# Fitting a minibinder to a helical surface of an Artemisia annua protein

How do you cover a greasy surface that has charges around its edge? That was the problem posed by this site on a reverse transcriptase zinc-binding domain-containing protein from Artemisia annua. Its helices presented leucines, alanines and aromatic rings beside arginines, asparagines and acidic residues, and polar groups give up their water only at a cost.

The target sequence: MRWGIQSVNRCYLCYNKAEDLDHLLFQCQFATEIWGKIKSLAEISGQGNNCNETINDMVNAGNGNNIMSVVRRLLLAAFVYNIWKERNGRIFRDVARSCEDVFKGMVETVKTRLMNLTVKDSVVVRRMERTGLLASGYQ

The starting binder, 69 residues long: NEREEYKKKLVAVLQKILEKARKGQPPTPEEMRELAVAIVKVFDPNADAKEVEELADLVLSLPEEFLRD

Here is the predicted structure of the unmutated complex.
């Protein structure tokens, strides 16, 4: 397997295809393994394999003011950041993590941030309390 | 239709983050906030400013390097 030193021709997560936004986030074998686990966790169905389709799948899963919609939004942001972090860690620091480690770390970070809100009066916390979803999975 | 405009903005922010990644640059706090705002608006174009701000604060808390002080 080969890639150019100054080129962005190859995805540094899977080494199989050219890197573009749709591939990096939603088509790459590494990224799709993680995103698949996120979809299962956040109850997102659909077969989208690019940004536009995946966004539509998430909106179709739910866009109301319930806790799962908030979790989906936060998980998308966390996914983008963590895919970027893994990509650049491999390229510039020669440090690689497994899909499982990235996924577990992401979930723990999100869970910790949501728990820190339980001690504050906020729109997110009030939605979580109204839905009864604070009992497990987030603690 | 309004949601489609916010989808375009979300994709644009994602592309901006990728282009900076290619230069070895991390996303800035402002770029992560821009991402959070676009995400909220795609799901709920009528979200009020407080709701947007609260999600943006959550997103900004995700990178540990943004939490210093």
């Amino acid at each position: 397997m080969r890639w150019g030193i100054q080129s962005v021709n190859r995805c540094y997560l899977c080494y199989n295809k050219a890197e573009d936004l749709d591939h990096l986030l939603f088509q790459c074998q590494f990224a799709t393994e993680i995103w698949g686990k996120i979809k299962s966790l956040a109850e997102i169905s659909g077969q989208g394999n690019n940004c536009n389709e995946t966004i539509n799948d998430m909106v179709n899963a739910g866009n109301g003011n319930n806790i799962m919609s908030v979790v989906r939004r936060l998980l998308l942001a966390a996914f983008v950041y963590n895919i970027w972090k893994e990509r650049n860690g491999r390229i510039f620091r020669d440090v690689a993590r497994s899909c499982e480690d990235v996924f577990k770390g992401m979930v723990e970070t999100v869970k910790t941030r949501l728990m820190n809100l339980t001690v504050k009066d906020s729109v997110v916390v009030r939605r979580m309390e109204r839905t009864g979803l604070l009992a497990s999975g987030y603690q | 239709n309004e949601r489609e405009e916010y989808k375009k903005k979300l994709v644009a922010v994602l592309q901006k983050i990728l282009e900076k990644a290619r230069k070895g640059q991390p996303p800035t706090p402002e770029e992560m906030r821009e991402l959070a705002v676009a995400i909220v608006k795609v799901f709920d174009p009528n979200a009020d400013a407080k709701e947007v701000e609260e999600l943006a604060d959550l997103v900004l808390s995700l990178p540990e390097e943004f939490l210093r002080d």

Every structure and every change in binding here was computed, not measured.

The binder began with three helices against the target. Helix 1 ran from target Ile55 past Leu21 to Trp84, helix 2 crossed target Ala77, and helix 3 reached target Arg73 and Arg113. A script introduced mutations into the best binder so far, which we will call the parent.

## Leu18His and Pro63Phe

Our model estimated that Leu18His with Pro63Phe left binding about the same. On helix 1, histidine kept leucine's packing against target Asp20 and Leu21 and added a hydrogen bond to Glu19. The loop phenylalanine reached target Ala77 as well as Tyr81. Hydrogen bonds elsewhere disappeared, perhaps offsetting these additions, and the parent stayed.

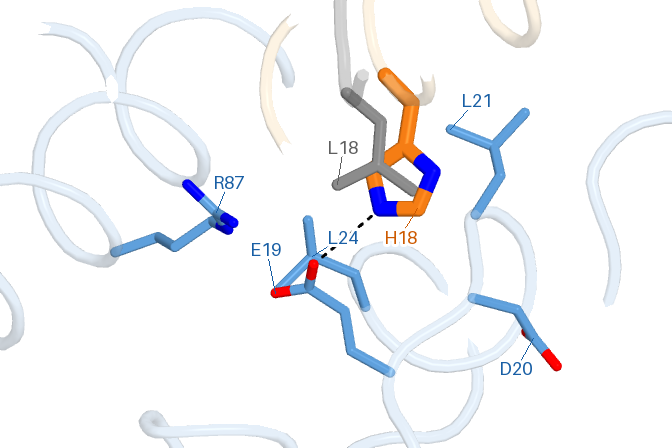
Leu18His near target Glu19, Asp20 and Leu21, with the old side chain gray, the new one orange and target residues blue. These views use one predicted model apiece and draw its polar contacts as dashes; only those that persist from model to model count as bonds in the text.

## Pro26Met, Leu55Asp and Leu58Val

Under Pro26Met, Leu55Asp and Leu58Val, predicted binding was worse. The loop methionine extended proline's contact with target Trp84 to Tyr81 and Lys85. On helix 3, valine exchanged target Arg113 for Leu74, while aspartate replaced packing against target Arg73 with a salt bridge. That bridge may not have repaid the cost of stripping water from a carboxylate. None was kept.

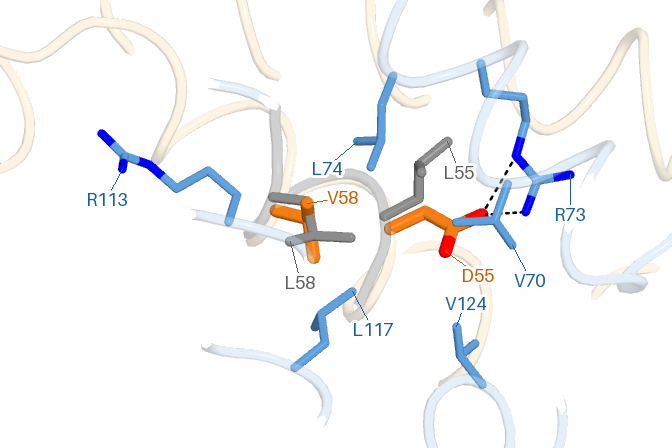
Leu58Val and Leu55Asp beside target Arg73, Leu74, Arg113 and Leu117.

## Leu10Phe and Ser61Gln

Carrying Leu10Phe and Ser61Gln, the modelled complex appeared more stable than the parent's. On helix 1, phenylalanine retained target Ile55 and reached Leu76, plausibly burying more nonpolar surface. On helix 3, glutamine lost serine's side-chain hydrogen bond to target Arg113 but preserved the backbone bond and packing. We could not divide the credit, and both entered the new parent.

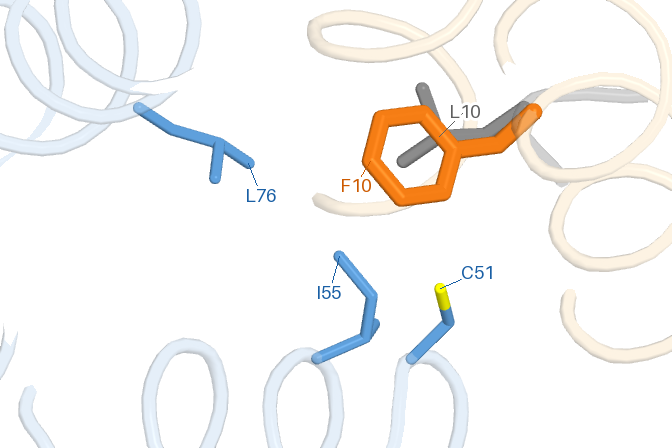
Leu10Phe among target Cys51, Ile55 and Leu76.

## Val11Ile, Pro26Met and Ala47Lys

The variant with Val11Ile, Pro26Met and Ala47Lys showed a large loss in predicted affinity and was dropped. Isoleucine rested on target Cys51, which valine had only grazed, while methionine loosened the contact with target Trp84. Binder loop position 47, previously without a steady partner, hydrogen-bonded to target Asn65 but brought positive charge near Arg73, suggesting repulsion.

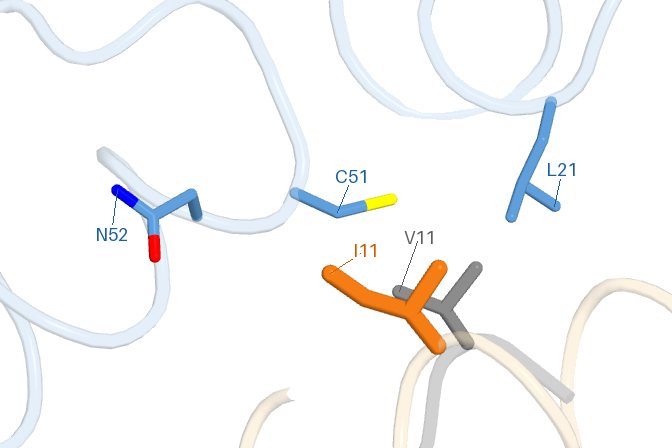
Val11Ile with target Leu21, Cys51 and Asn52.

## Leu14Pro, Val42Thr and Glu51Asp

Our model estimated that Leu14Pro, Val42Thr and Glu51Asp together greatly diminished binding. It could not place this binder reliably. In the parent, which we retained, Leu14 lay against target Leu21, Leu25 and Val80, binder Val42 met target Ile55, and binder Glu51 brushed target Asn65. Proline, lacking a backbone amide hydrogen, may have disrupted helix 1.

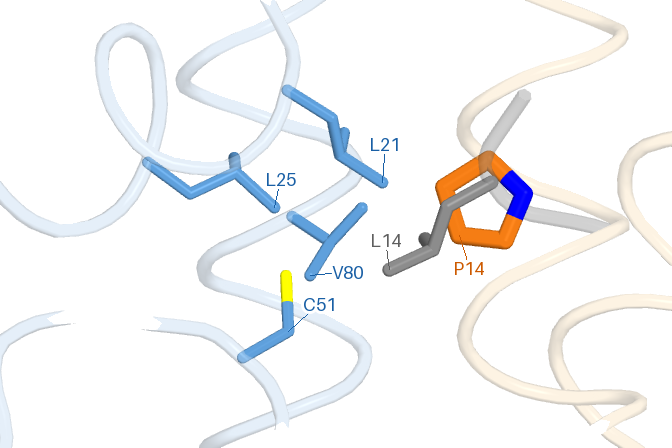
Leu14Pro with target Leu21, Leu25 and Val80.

## Ala21Val, Phe43Leu and Leu67Ala

Under Ala21Val, Phe43Leu and Leu67Ala, computed binding was better, and this variant became the parent. Valine stayed on target Trp84, keeping a backbone hydrogen bond to Asn88 but losing one to Arg87. On helix 2, leucine kept target Met58 and traded Arg73 for Ile55. Binder Asp44 then formed a salt bridge with target Arg73, possibly because the departing ring left room. Binder Ala67 had no steady contact, though any of the three could have contributed.

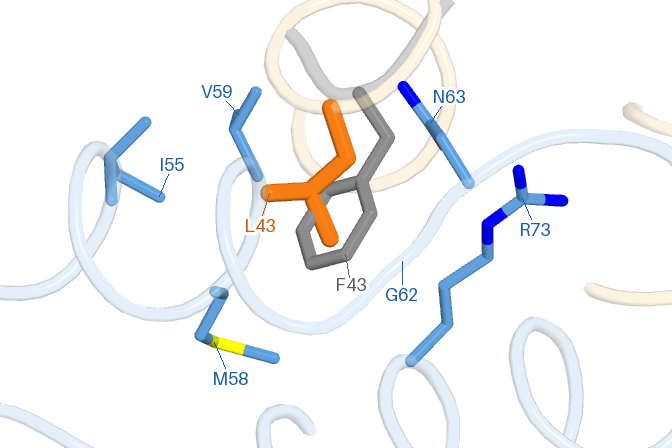
Phe43Leu among target Ile55, Met58, Asn63 and Arg73.

## Leu14Tyr and Met32Phe

Carrying Leu14Tyr and Met32Phe, the complex was predicted to be far less stable, so the parent stood. The leucine had nestled among target Leu21, Val80 and Trp84, and the methionine against Tyr81. The larger rings may not have fitted, but no trustworthy arrangement emerged to test that idea.

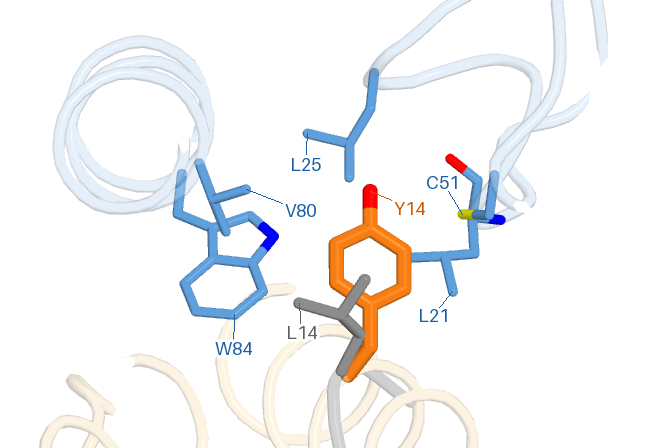
Leu14Tyr, laid onto the parent's pose, with target Leu21, Val80 and Trp84.

## Leu18Tyr and Pro26Met

For Leu18Tyr with Pro26Met, the prediction was essentially no change in affinity. Tyrosine kept target Leu21 and Trp84, added Asp20 and Leu24, and hydrogen-bonded to Glu19. Methionine spread over target Tyr81, Trp84, Lys85 and Asn88, whereas this parent's proline had no lasting contact. Binder Arg22, however, lost its bond to the target Glu19 backbone. The extra contacts did not displace the parent.

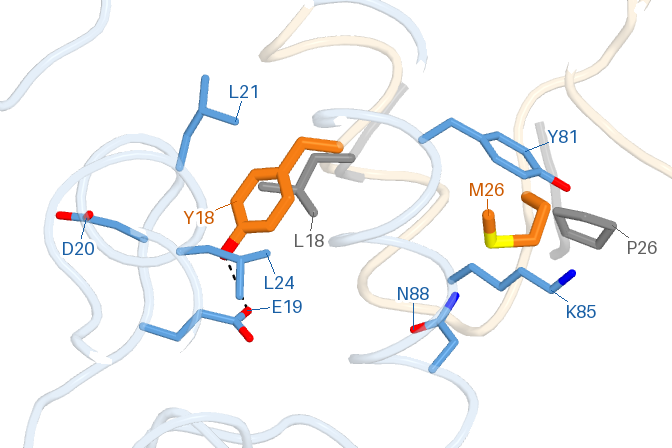
Leu18Tyr and Pro26Met with target Glu19, Leu21, Tyr81 and Asn88.

## Pro26Met, Leu58Val and Asp69Gln

Our model estimated that Pro26Met, Leu58Val and Asp69Gln did not appreciably change binding, and none was adopted. Methionine again spread around target Trp84, valine kept target Leu74 and Arg113 while adding Leu117, and the binder's terminal residue remained free. In hindsight, this pointed toward Leu55Asp in the earlier loss involving Pro26Met and Leu58Val, although the parent had since changed.

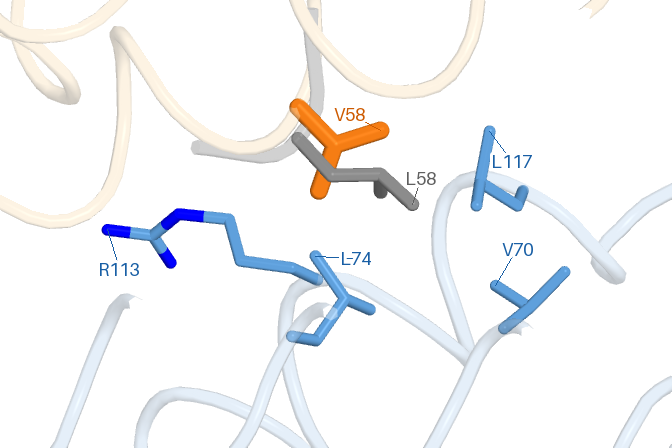
Leu58Val beside target Leu74, Arg113 and Leu117.

## Ala47Lys and Leu55Asp

With Ala47Lys and Leu55Asp, binding was expected to be worse. Lysine again bonded to target Asn65, close to the positive Arg73. Aspartate paired with that arginine but gave up leucine's packing on it and on target Leu74, and binder Asp44 lost its own bridge. One ion pair had replaced another, apparently at the expense of packing. The parent remained.

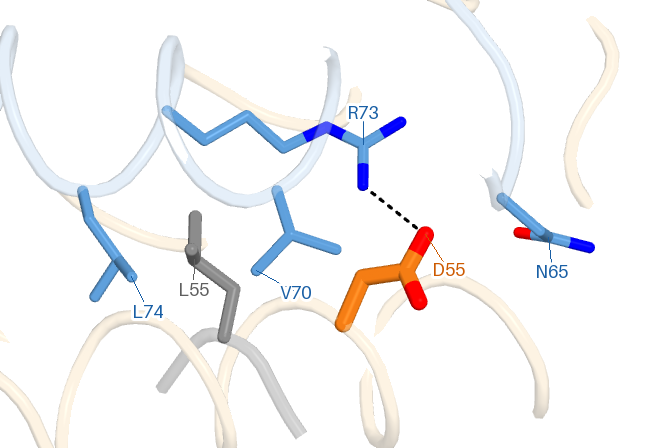
Leu55Asp near target Asn65, Arg73 and Leu74.

## Ala47Lys and Glu51Lys

Carrying Ala47Lys and Glu51Lys, the modelled complex appeared much less stable, and both were discarded. Binder Lys47 found no steady partner, and Lys51 only skimmed target Asn65, where glutamate had packed. The bridge from binder Asp44 to target Arg73 vanished. Added positive charge near that arginine was a plausible cause, since charges repel without touching.

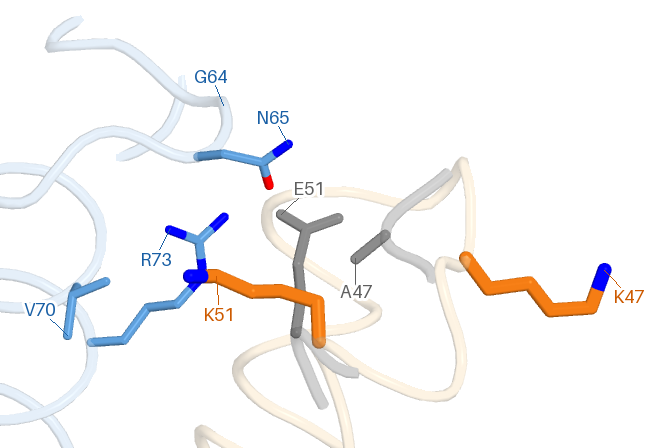
Glu51Lys and Ala47Lys with target Gly64, Asn65 and Arg73.

## Leu35Ala, Glu51Asp and Gln61Ser

The variant combining Leu35Ala, Glu51Asp and Gln61Ser suffered a steep loss in computed affinity and was set aside, its placement uncertain. The original side chains had met target Ala77, Asn65 and Arg113, respectively. Shortening the helix 2 leucine might have left a cavity, but Glu51Asp had also appeared in an earlier unplaceable variant and remained a suspect.

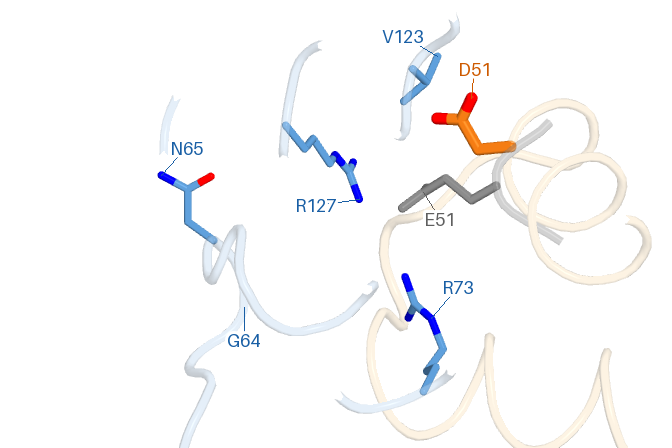
Glu51Asp with target Gly64, Asn65 and Arg73.

## Leu18Tyr and Lys23Gln

Our model estimated that Leu18Tyr with Lys23Gln made little difference to binding, leaving the parent in place. Binder position 23 grazed target Phe92 either way. Tyrosine again broadened the packing and bonded to target Glu19, while binder Arg22 again lost its bond to that residue's backbone, suggesting an even trade.

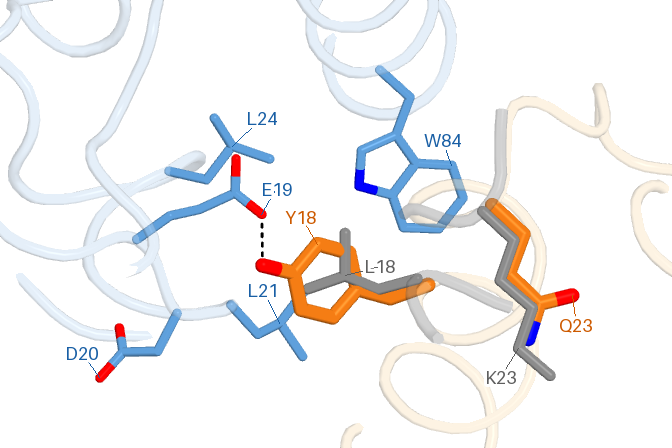
Leu18Tyr and Lys23Gln with target Glu19, Leu21 and Trp84.

## Arg22Lys and Phe66Leu

Under Arg22Lys and Phe66Leu, predicted binding was weaker, and neither was retained. Lysine preserved arginine's hydrogen bond to the target Glu19 backbone but lost the salt bridge. Binder position 66 had no steady contact before or after. Arginine's longer reach and forked tip may therefore have mattered beyond its charge.

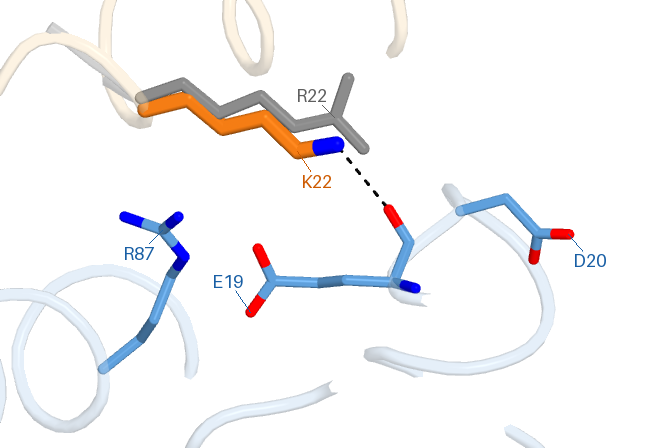
Arg22Lys beside target Glu19, Asp20 and Arg87.

## Met32Phe and Asp44Glu

With Met32Phe and Asp44Glu, the computed complex looked less stable, so the parent stayed. Phenylalanine lay against target Tyr81 as methionine had, although binder Pro27 lost its contact there. Glutamate, just one methylene longer than aspartate, failed to keep the salt bridge to target Arg73. Either disturbance could have contributed.

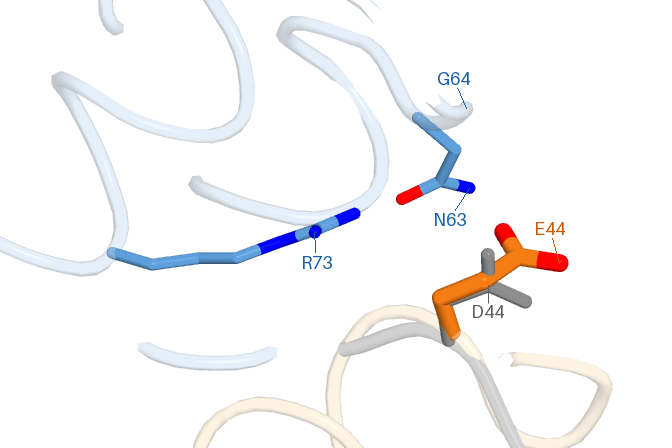
Asp44Glu near target Asn63, Gly64 and Arg73.

## Leu55Asp, Glu65Asp and Phe66Leu

The variant bearing Leu55Asp, Glu65Asp and Phe66Leu lost predicted affinity and was not kept. The binder's tail, previously little engaged, gained a salt bridge from Asp65 to target Arg113, and its Leu66 settled against target Tyr81, Asn82 and Thr109. These gains may have been outweighed at binder position 55, which again exchanged packing for a bridge to target Arg73.

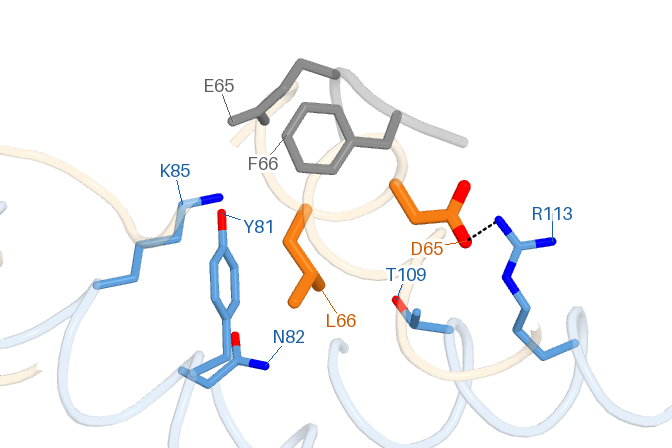
Phe66Leu and Glu65Asp, with the parent laid onto the new pose, near target Tyr81, Thr109 and Arg113.

## Gln15Glu, Leu55Asp and Glu65Asp

Our model estimated that Gln15Glu, Leu55Asp and Glu65Asp diminished binding, and the parent held. At two formerly marginal positions, binder Glu15 leaned on target Leu21 and binder Asp65 hydrogen-bonded to target Thr109. Binder Asp55 took over Asp44's bridge to target Arg73 and surrendered leucine's packing. The repetition implicated Leu55Asp, although it was never tested alone.

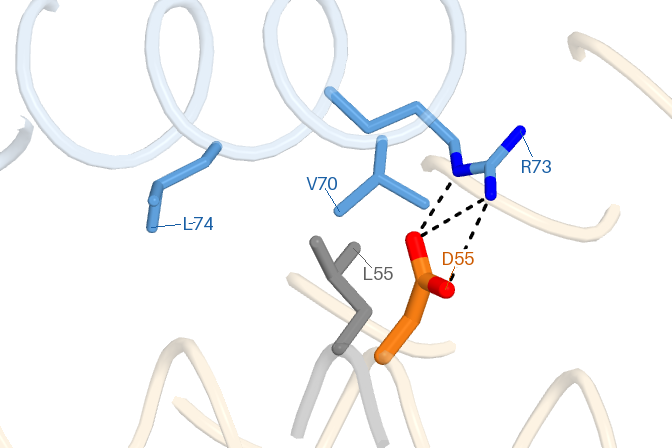
Leu55Asp beside target Val70, Arg73 and Leu74.

## Arg22Gln and Leu62Asp

Under Arg22Gln and Leu62Asp, modelled binding was worse, and both were dropped. Glutamine hydrogen-bonded to target Glu19 but, being neutral, could not form arginine's salt bridge. On helix 3, aspartate abandoned the patch of target Leu74, Ala77 and Ala78 that leucine had covered, a surface offering a carboxylate little in place of water. Both losses plausibly mattered.

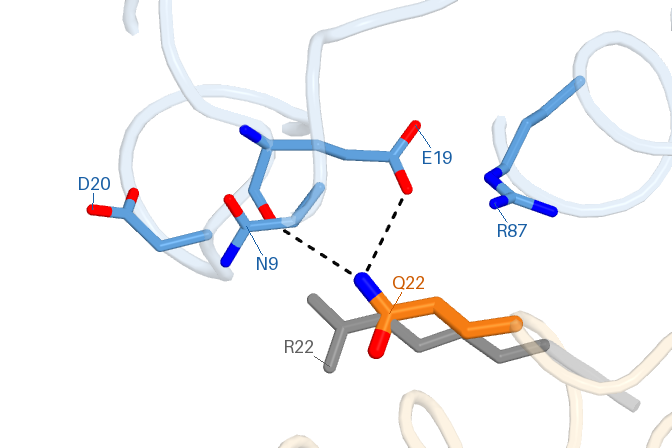
Arg22Gln with target Glu19, Asp20 and Arg87.

## Val59Tyr and Ala67Tyr

Carrying Val59Tyr and Ala67Tyr, the complex was predicted to be less stable, and the parent was retained. Binder Tyr59 kept valine's contact with target Ala77 and hydrogen-bonded to the target backbone at Arg73 and Leu74, while binder position 67 stayed unengaged. Binder Glu51 and Leu55 lost contacts, so the ring at 59 may have nudged helix 3.

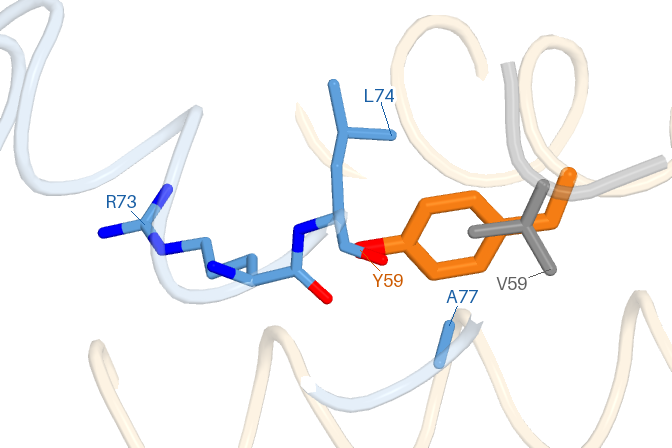
Val59Tyr against target Arg73, Leu74 and Ala77.

## The overall best design

The best design carried Leu10Phe, Ala21Val, Phe43Leu, Ser61Gln and Leu67Ala. It was predicted to bind far better than the start, with a confidently modelled interface.

Its sequence: NEREEYKKKFVAVLQKILEKVRKGQPPTPEEMRELAVAIVKVLDPNADAKEVEELADLVLQLPEEFARD

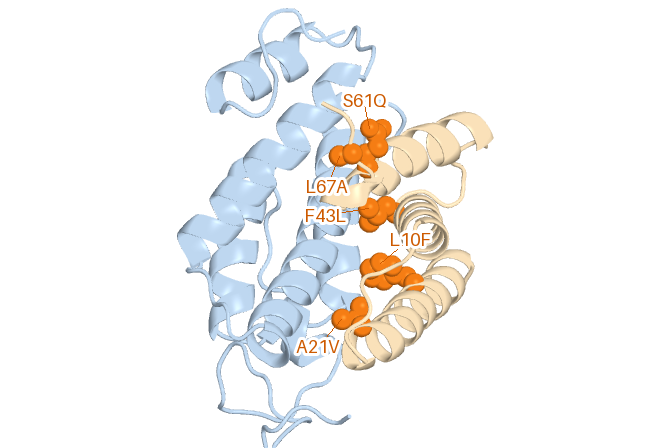
The final complex, with the target pale blue, the binder pale orange and side chains that differ from the start as orange spheres.

So what did this target want? The predictions favored a nonpolar binder face: Phe10 and Leu43 around target Ile55, binder Leu14 and Val21 against target Trp84, and binder Leu35, Ile39, Leu55, Val59 and Leu62 along the target helix bearing Leu74 and Ala77. At the edges, they favored binder Arg22 paired with target Glu19, binder Asp44 paired with target Arg73, and a backbone hydrogen bond from binder position 61 to target Arg113. Larger side chains at binder positions 18 and 26 offered no evident advantage.

Because mutations came in groups, the warnings remained inferences. On the binder, the predictions favored avoiding proline or tyrosine at 14, aromatic rings at 32 and 59, shortened side chains at 35 and 51, lysine at 47 and 51, and aspartate in place of the leucines at 55 and 62, even where it made a salt bridge.